The target was the anti-sigma factor antagonist from Actinospica.

Target sequence: MTPLEVQVDRDRPQAAVVTVRGEIDLTSAPRLREALIPAVEQGTTVLELSGVDFCDSSGLRVLVEAGHTARDGATSLRLAAVSPAVMQVLELVSAVEFFAMFPDVETALKD

Starting minibinder sequence: SEETREANREALRDFREVIRERGIDMEEEYDFLVDLFEGRIELTPETMERLKGIVRELLLRQADEEKTDPKGARLIKNLLNSYRALREAAQ

The predicted pose of the binder on its target:
């Protein structure tokens, strides 16, 4: 079992910060979805991905759903510190331009 | 390394079984991967683009399925890791 760690920080009034560490695969993707989709529905959300060591289509599907949820609800999804494992999947399917990406959380919070 | 070679061998076994079980015509892609992992193919932009295409197709097929079997998931994991390692080596 490869545990996925997901933390949601809602102490900031401007945005939720969702931090993810581990592997995003078929087994763990629901845990990410459970945290991420409600955050994006509620408001601007920064997703910190520096600790993600693996991502496949299950993870891609959650990220795409979250992006659409943000657009549909007029909120914002911002990706911070996207790891090589996540970046490679986004590049392989030509989805990089779908997301707003930032080098770190602090930069992603500036607006 | 020995871990990388074992992961590659496992990916080749899974790939052949997956394409056979699902009736997918990717035998040329299998032969290419064998040659690549055994070092018989030079890492050039052309060969890396071909590898990228194989990985992309399998990843997109995984995305179209409502469920993923363990063999298919393992194949994708090993191929994504191998692609990243080879991409870094080609830099």
């Amino acid at each position: 079992m490869t545990p996925l760690e997901v933390q949601v920080d809602r102490d900031r009034p401007q945005a939720a910060v969702v931090t993810v560490r581990g592997e995003i695969d078929l087994t763990s993707a629901p845990r990410l979805r459970e945290a991420l989709i409600p955050a994006v529905e509620q408001g601007t959300t920064v997703l910190e991905l520096s600790g993600v060591d693996f991502c496949d289509s299950s993870g891609l599907r959650v990220l795409v759903e979250a992006g659409h949820t943000a657009r549909d609800g007029a909120t914002s999804l911002r990706l911070a510190a996207v790891s090589p494992a996540v970046m490679q999947v986004l590049e392989l399917v030509s989805a990089v331009e779908f997301f707003a990406m930032f080098p770190d959380v602090e930069t992603a919070l500036k607006d | 390394s020995e871990e990388t070679r074992e992961a590659n061998r496992e990916a080749l076994r899974d790939f052949r079984e997956v394409i056979r079980e699902r009736g997918i015509d990717m035998e040329e892609e299998y032969d290419f991967l064998v040659d690549l992992f055994e070092g018989r193919i030079e890492l050039t932009p052309e060969t890396m683009e071909r590898l990228k295409g194989i990985v992309r197709e399998l990843l997109l097929r995984q995305a179209d399925e409502e469920k993923t079997d363990p063999k298919g998931a393992r194949l994708i994991k090993n191929l994504l890791n191998s692609y990243r390692a080879l991409r870094e080596a080609a830099q």

All structures and outcomes described here were computed, and none was confirmed by experiment.

The first variant introduced Gln62His + Ala63Tyr + Ile76Arg into the starting binder, the initial reference. In helix 3, Gln62 had hydrogen-bonded to target Asp56 and Ser57, and the Ala63 backbone to target Arg61; Ile76, in helix 4, had grazed target Asp56. With these substitutions, the binder was predicted to bind far less tightly. No reliable complex emerged. The new rings may have crowded this polar patch, although the three effects could not be separated.

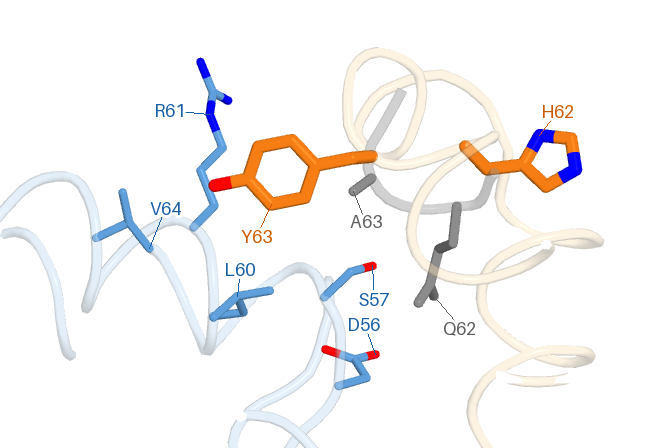
Gln62His + Ala63Tyr near target Asp56, Ser57 and Arg61, with old side chains in gray, new ones in orange and target residues in blue. In every panel, a dashed line is a polar contact in that particular model; only those that persist from model to model count as bonds in the text.

Ile76Asn + Leu80Val + Arg87Tyr altered helix 4, where Leu80 had rested against target Phe54, Asp56, Gln88 and Val89, and Arg87 had formed a salt bridge with target Glu91. The calculations indicated that this combination strongly disfavored complex formation. The binder could not be placed with confidence. Valine is shorter than leucine and less suited to helices, and tyrosine cannot form a salt bridge, so either might have contributed.

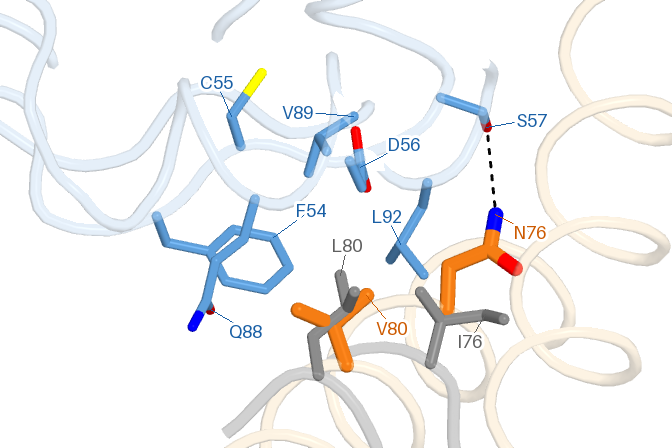
Leu80Val + Ile76Asn with target Phe54, Asp56, Gln88 and Val89.

Ala63Met + Leu80Val + Tyr83Trp shortened Leu80 again while enlarging Ala63 and Tyr83, whose ring had lain against target Leu92. Predicted binding deteriorated sharply, leaving no dependable binding mode. Added bulk elsewhere apparently did not compensate for the smaller side chain at position 80, and may itself have interfered.

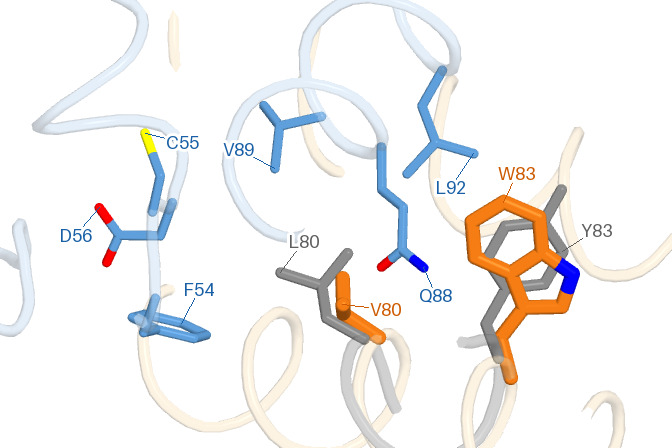
Leu80Val + Tyr83Trp with target Phe54, Val89 and Leu92.

Ile76Met + Lys77Arg changed adjacent residues of helix 4. Ile76 had been peripheral, whereas Lys77 had paired with target Glu23 and leaned on target Phe54. Predicted affinity improved, and this variant became the reference. Arg77 retained the Phe54 contact and bridged to both Glu23 and Asp25, while Met76 still only brushed target Asp56. Binder Val55 gained contact with target Leu92, although Gln62 lost its bond to the target Ser57 backbone and Leu80 its packing against target Gln88. Arginine's broad guanidinium group, able to engage neighboring carboxylates, offered the likeliest explanation, but it was not tested alone.

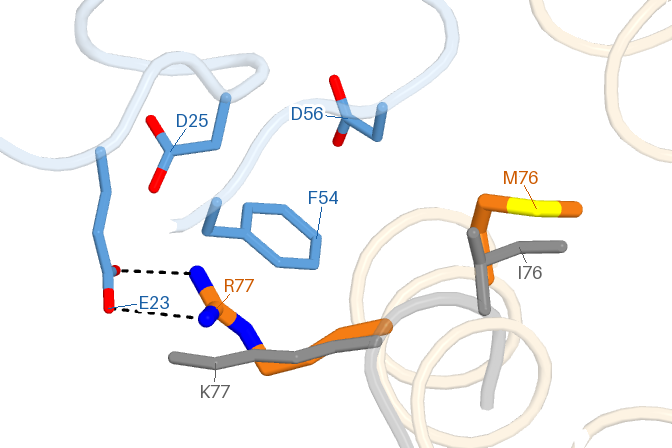
Lys77Arg + Ile76Met with target Glu23, Asp25, Phe54 and Asp56.

Gln62Glu + Arg77Lys replaced the glutamine bonded to target Ser57 and reverted the arginine bridging target Glu23 and Asp25. All told, the variant was predicted to bind more weakly and was discarded. Lys77 no longer reached Asp25, and Glu62 kept a backbone bond to target Arg61 but lost Ser57. This was consistent with an advantage for arginine, though a new negative charge near target Asp56 may also have mattered.

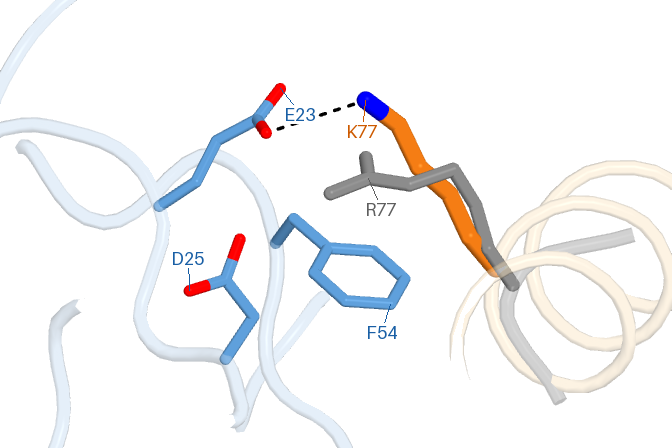
Arg77Lys with target Glu23, Asp25 and Phe54.

The next change, Gln62Arg + Leu80Val, affected the binder's hydrogen bond to target Ser57 and its packing against target Phe54, Asp56 and Val89. The computed outcome was a large decline in binding, with no credible placement on the target. Leu80Val had now accompanied such a decline with three different sets of partners, suggesting that leucine's reach mattered.

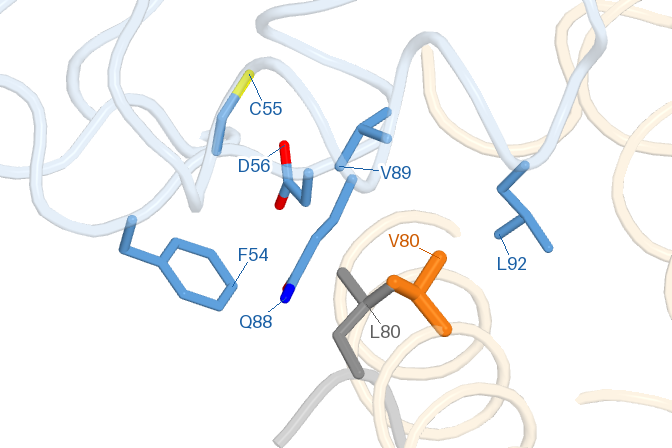
Leu80Val with target Phe54, Asp56 and Val89.

Asp69Asn + Met76Ser concerned two marginal residues: Asp69, in the loop between helices 3 and 4, had skimmed target Leu26, and Met76 target Asp56. With this pair, the binder was expected to bind less tightly, and the reference stood. Neither new residue maintained a target contact. Binder Leu80 gained a backbone bond to target Gln88, but Leu59 lost target Val89, perhaps reflecting a small shift that loosened the hydrophobic packing.

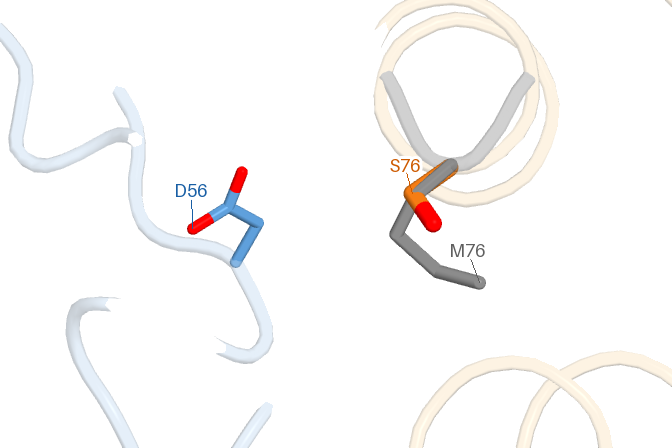
Met76Ser with target Asp56.

Leu59Phe + Glu66Ala + Leu80Val changed two well-connected leucines and a loop glutamate at the fringe of target Arg61. Leu59, in helix 3, had nestled against target Ser57, Val89, Leu92 and Val93, and its backbone had bonded to Ser57. The calculations indicated that these substitutions greatly disfavored association, and the complex was left undefined. A rigid phenyl ring might not have fitted the leucine site, but the presence of Leu80Val prevented a separate judgment.

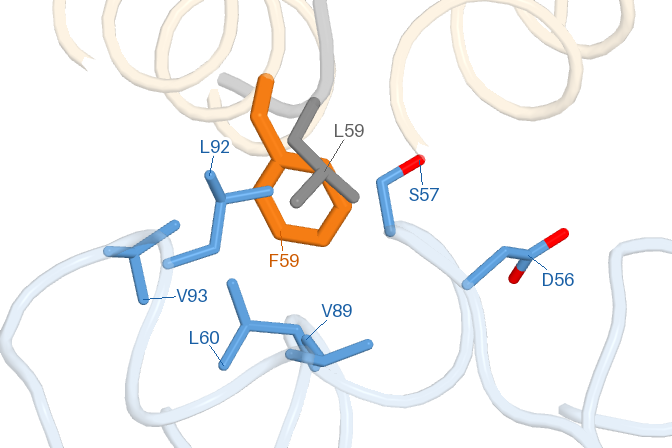
Leu59Phe with target Ser57, Val89, Leu92 and Val93.

Arg56Met + Asp69His replaced a helix 3 arginine lying across target Leu92 and Val93, together with the loop aspartate near target Leu26. Modelled binding deteriorated severely, and no trustworthy arrangement was found. Methionine could mimic arginine's aliphatic stem but not its polar tip, which could bond to the Leu92 backbone, as in the starting design. The histidine's contribution remained unknown.

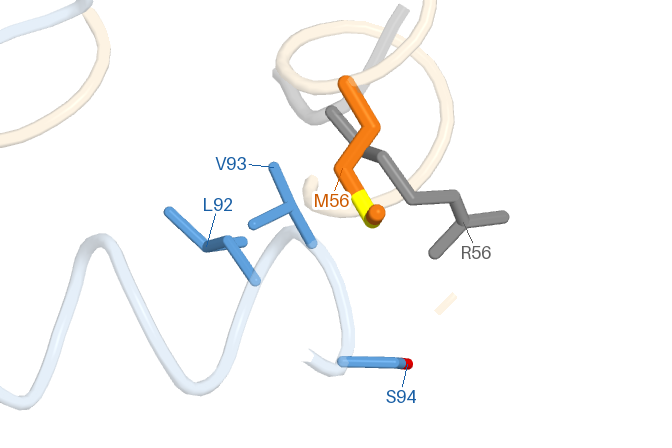
Arg56Met, laid onto the reference pose, with target Leu92, Val93 and Ser94.

Arg20Glu + Leu60Ile + Thr68Pro spanned three regions. Arg20, in helix 1, had made no lasting target contact; Leu60, in helix 3, had touched target Val93; and Thr68, in the loop, had touched target Leu26. Affinity was predicted to improve, and the variant became the new reference. Ile60 and Pro68 kept the same partners and Glu20 remained uninvolved, so the contacts did not explain the gain. Proline might have stiffened the loop while offering Leu26 a nonpolar surface.

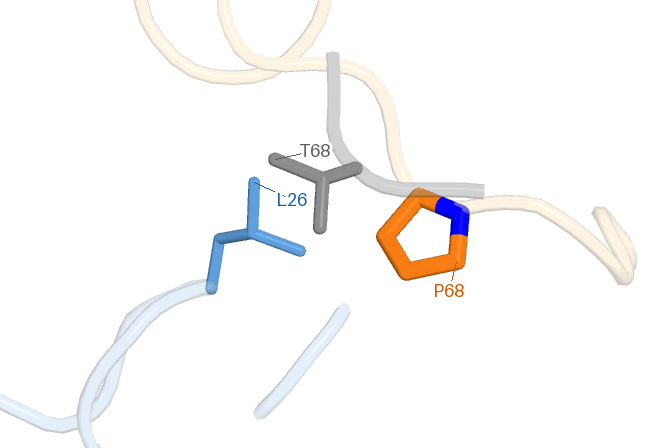
Thr68Pro with target Leu26.

Leu59Gln + Pro68Lys placed polar side chains where the binder had met target Val89, Leu92 and Val93, and target Leu26, respectively. Overall, this variant was predicted to bind much more weakly, and its position on the target was uncertain. Burying an amide among aliphatic residues was probably costly, and lysine would also have removed proline's constraint on the loop.

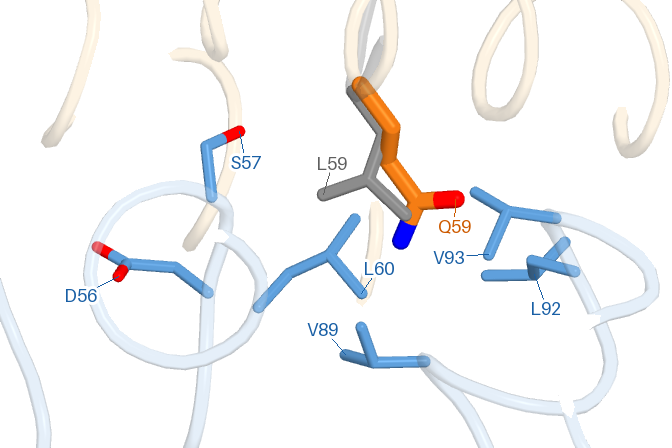
Leu59Gln, laid onto the reference pose, with target Ser57, Val89, Leu92 and Val93.

In Pro68Arg + Asp69Tyr + Arg84Tyr, both loop residues beside target Leu26 were replaced, as was a helix 4 arginine bordering target Pro84, Ala85 and Gln88. The predicted result was a steep decline in binding. Tyr84 settled against Pro84 and Gln88, and binder Leu80 gained a backbone bond to Gln88, but neither loop residue held the target. Binder Leu59 also lost target Val89 and its bond to target Ser57, while Ile60 lost target Val93. The peripheral gains apparently could not offset these losses.

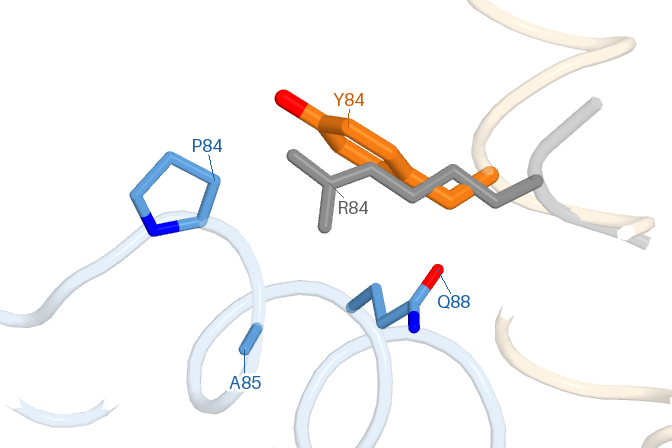
Arg84Tyr with target Pro84, Ala85 and Gln88.

Gln62Asp + Pro68Trp + Ala73Ile altered Gln62, by then only loosely touching target Ser57 and Arg61, and two residues resting on target Leu26, Pro68 and helix 4's Ala73. With these changes, the binder was modelled as binding far less tightly. Asp62 bonded to Ser57 but lay close to the like charge of target Asp56. Trp68 scarcely reached Leu26, Ile73 made no stable contact, and binder Leu59 and Ile60 suffered the same losses as in the preceding variant. Repulsion and excess bulk were both plausible causes.

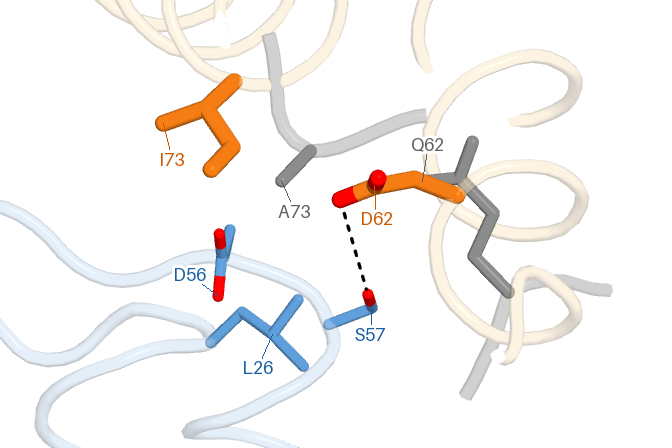
Gln62Asp + Ala73Ile with target Leu26, Asp56 and Ser57.

Pro70Ala + Tyr83Lys + Arg84Ser modified both ends of helix 4. Pro70 had contacted target Leu26, Tyr83 had covered target Gln88 and Leu92, and Arg84 had been marginal. The calculations indicated that complex formation was heavily disfavored, and yielded no convincing structure. Exchanging an aromatic face for a flexible, charged chain beside Leu92 was a reasonable suspect, though not an isolated one.

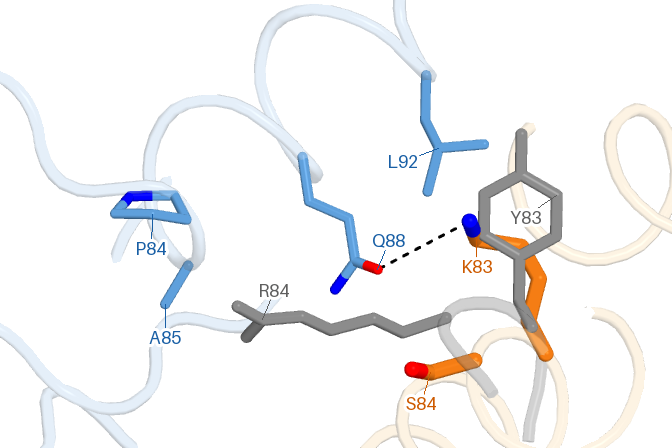
Tyr83Lys + Arg84Ser with target Pro84, Ala85, Gln88 and Leu92.

Arg56Lys + Ala63Arg + Arg77Leu involved Arg56, which had touched target Leu92 and Val93 and bonded to the Leu92 backbone; Ala63, backbone-bonded to target Arg61; and Arg77, paired with target Glu23 and Asp25. Predicted binding worsened greatly, with no well-defined complex. Leucine could not form the salt bridges, lysine offered less hydrogen-bonding capacity than arginine, and Arg63 might have been repelled by Arg61.

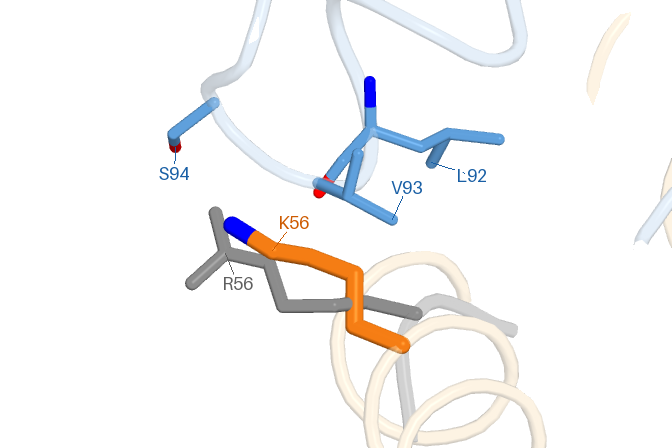
Arg56Lys, laid onto the reference pose, with target Leu92, Val93 and Ser94.

Met76Ala + Arg77Leu trimmed the methionine at the edge of target Asp56 and Ser57 and again removed the bridging arginine. Computed affinity was much reduced, and the binder found no reliable position. Both Arg77Leu variants had thus fared alike, suggesting that a hydrophobic partner for target Phe54 was insufficient without a positive charge for the nearby carboxylates.

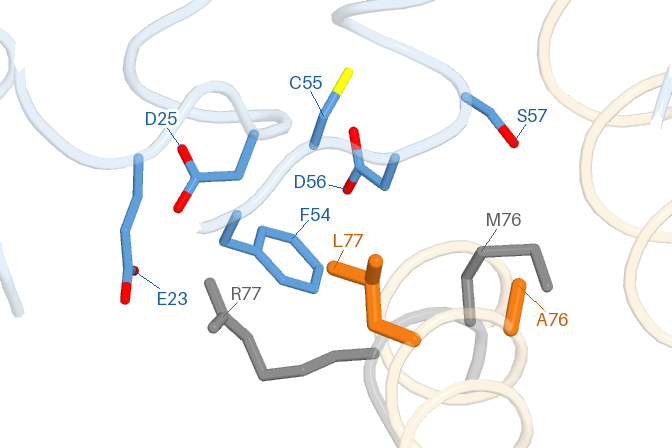
Arg77Leu + Met76Ala, laid onto the reference pose, with target Glu23, Asp25, Phe54 and Asp56.

Ile60Met + Glu65Asp + Asn81Leu replaced the isoleucine on target Val93, a loop glutamate whose backbone had bonded to target Arg61, and a helix 4 asparagine just reaching target Phe54. Taken together, these were predicted to weaken binding, and the reference was retained. Met60 kept Val93 and Leu81 remained marginal, but Asp65 only grazed Arg61. Binder Gln62 gained packing against target Ser57, while Pro70 lost target Leu26. A disturbance of the loop could have accounted for the decline.

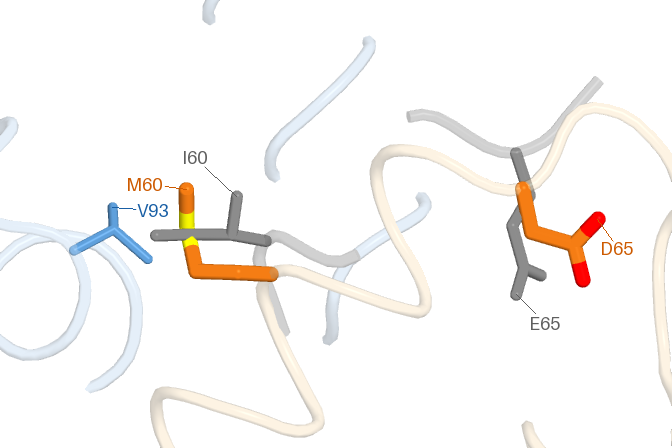
Ile60Met + Glu65Asp, with target Val93.

Asp64Met + Lys67Asp + Pro70Glu lay in and around the same loop. Asp64, ending helix 3, and Lys67 had lacked persistent target contacts, whereas Pro70 had rested on target Leu26. The predicted outcome was an improvement in binding, and the substitutions were kept. Met64 and Asp67 did not engage the target, Glu70 touched Leu26 only lightly, and binder Gln62 gained packing against target Ser57. These contacts did not clearly explain the gain, which may have arisen through loop conformation or overall charge.

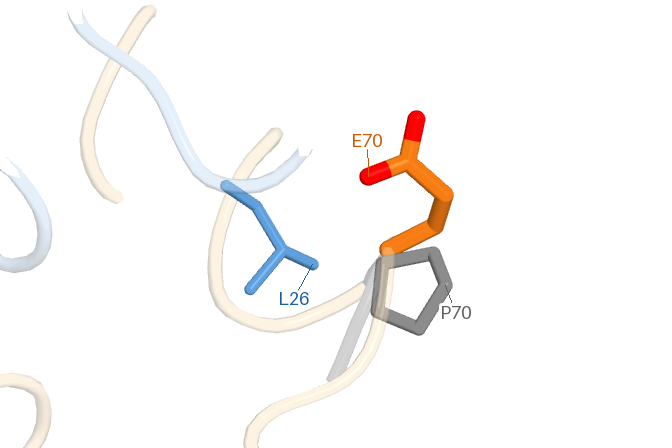
Pro70Glu with target Leu26.

This last variant was the best overall and was predicted to bind far better than the starting design, with a confidently modelled interface. It carried Arg20Glu + Leu60Ile + Asp64Met + Lys67Asp + Thr68Pro + Pro70Glu + Ile76Met + Lys77Arg.

Final sequence: SEETREANREALRDFREVIEERGIDMEEEYDFLVDLFEGRIELTPETMERLKGIVRELLIRQAMEEDPDEKGARLMRNLLNSYRALREAAQ

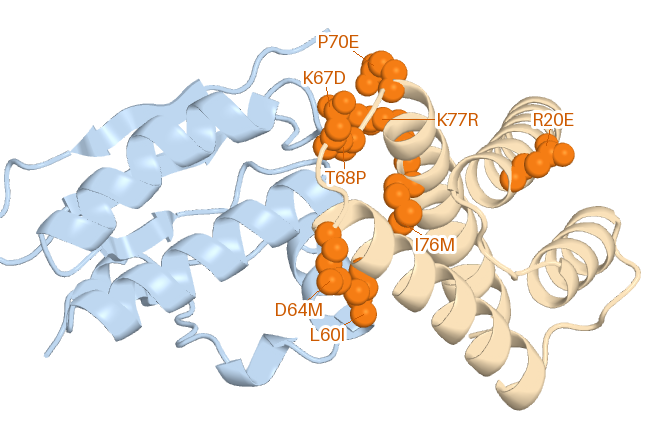
The final complex, with the target in pale blue, the binder in pale orange and side chains differing from the start as orange spheres.

Because substitutions were always combined, individual preferences remained inferences. The predictions favored a binder that covered the hydrophobic target patch of Val89, Leu92 and Val93 with Leu59, supported by Val55, Arg56, Ile60 and the ring of Tyr83. They favored leucine at binder position 80 against target Phe54 and Asp56, and arginine at 77, resting on Phe54 while pairing with target Glu23 and Asp25. Compact, nonpolar Pro68 and Ala73 suited target Leu26, and neutral Gln62 and small Ala63 suited target Ser57, with backbone bonds from Leu59 to Ser57 and from Glu65 to target Arg61 completing the interface.

The predictions argued against valine at binder position 80, loss of the positive charge at 77, and replacement of Arg56, Leu59 or Tyr83. They likewise disfavored an acidic residue at 62 near target Asp56, larger side chains at 63, 68 or 73, and new peripheral contacts gained at the expense of the packing around Leu59.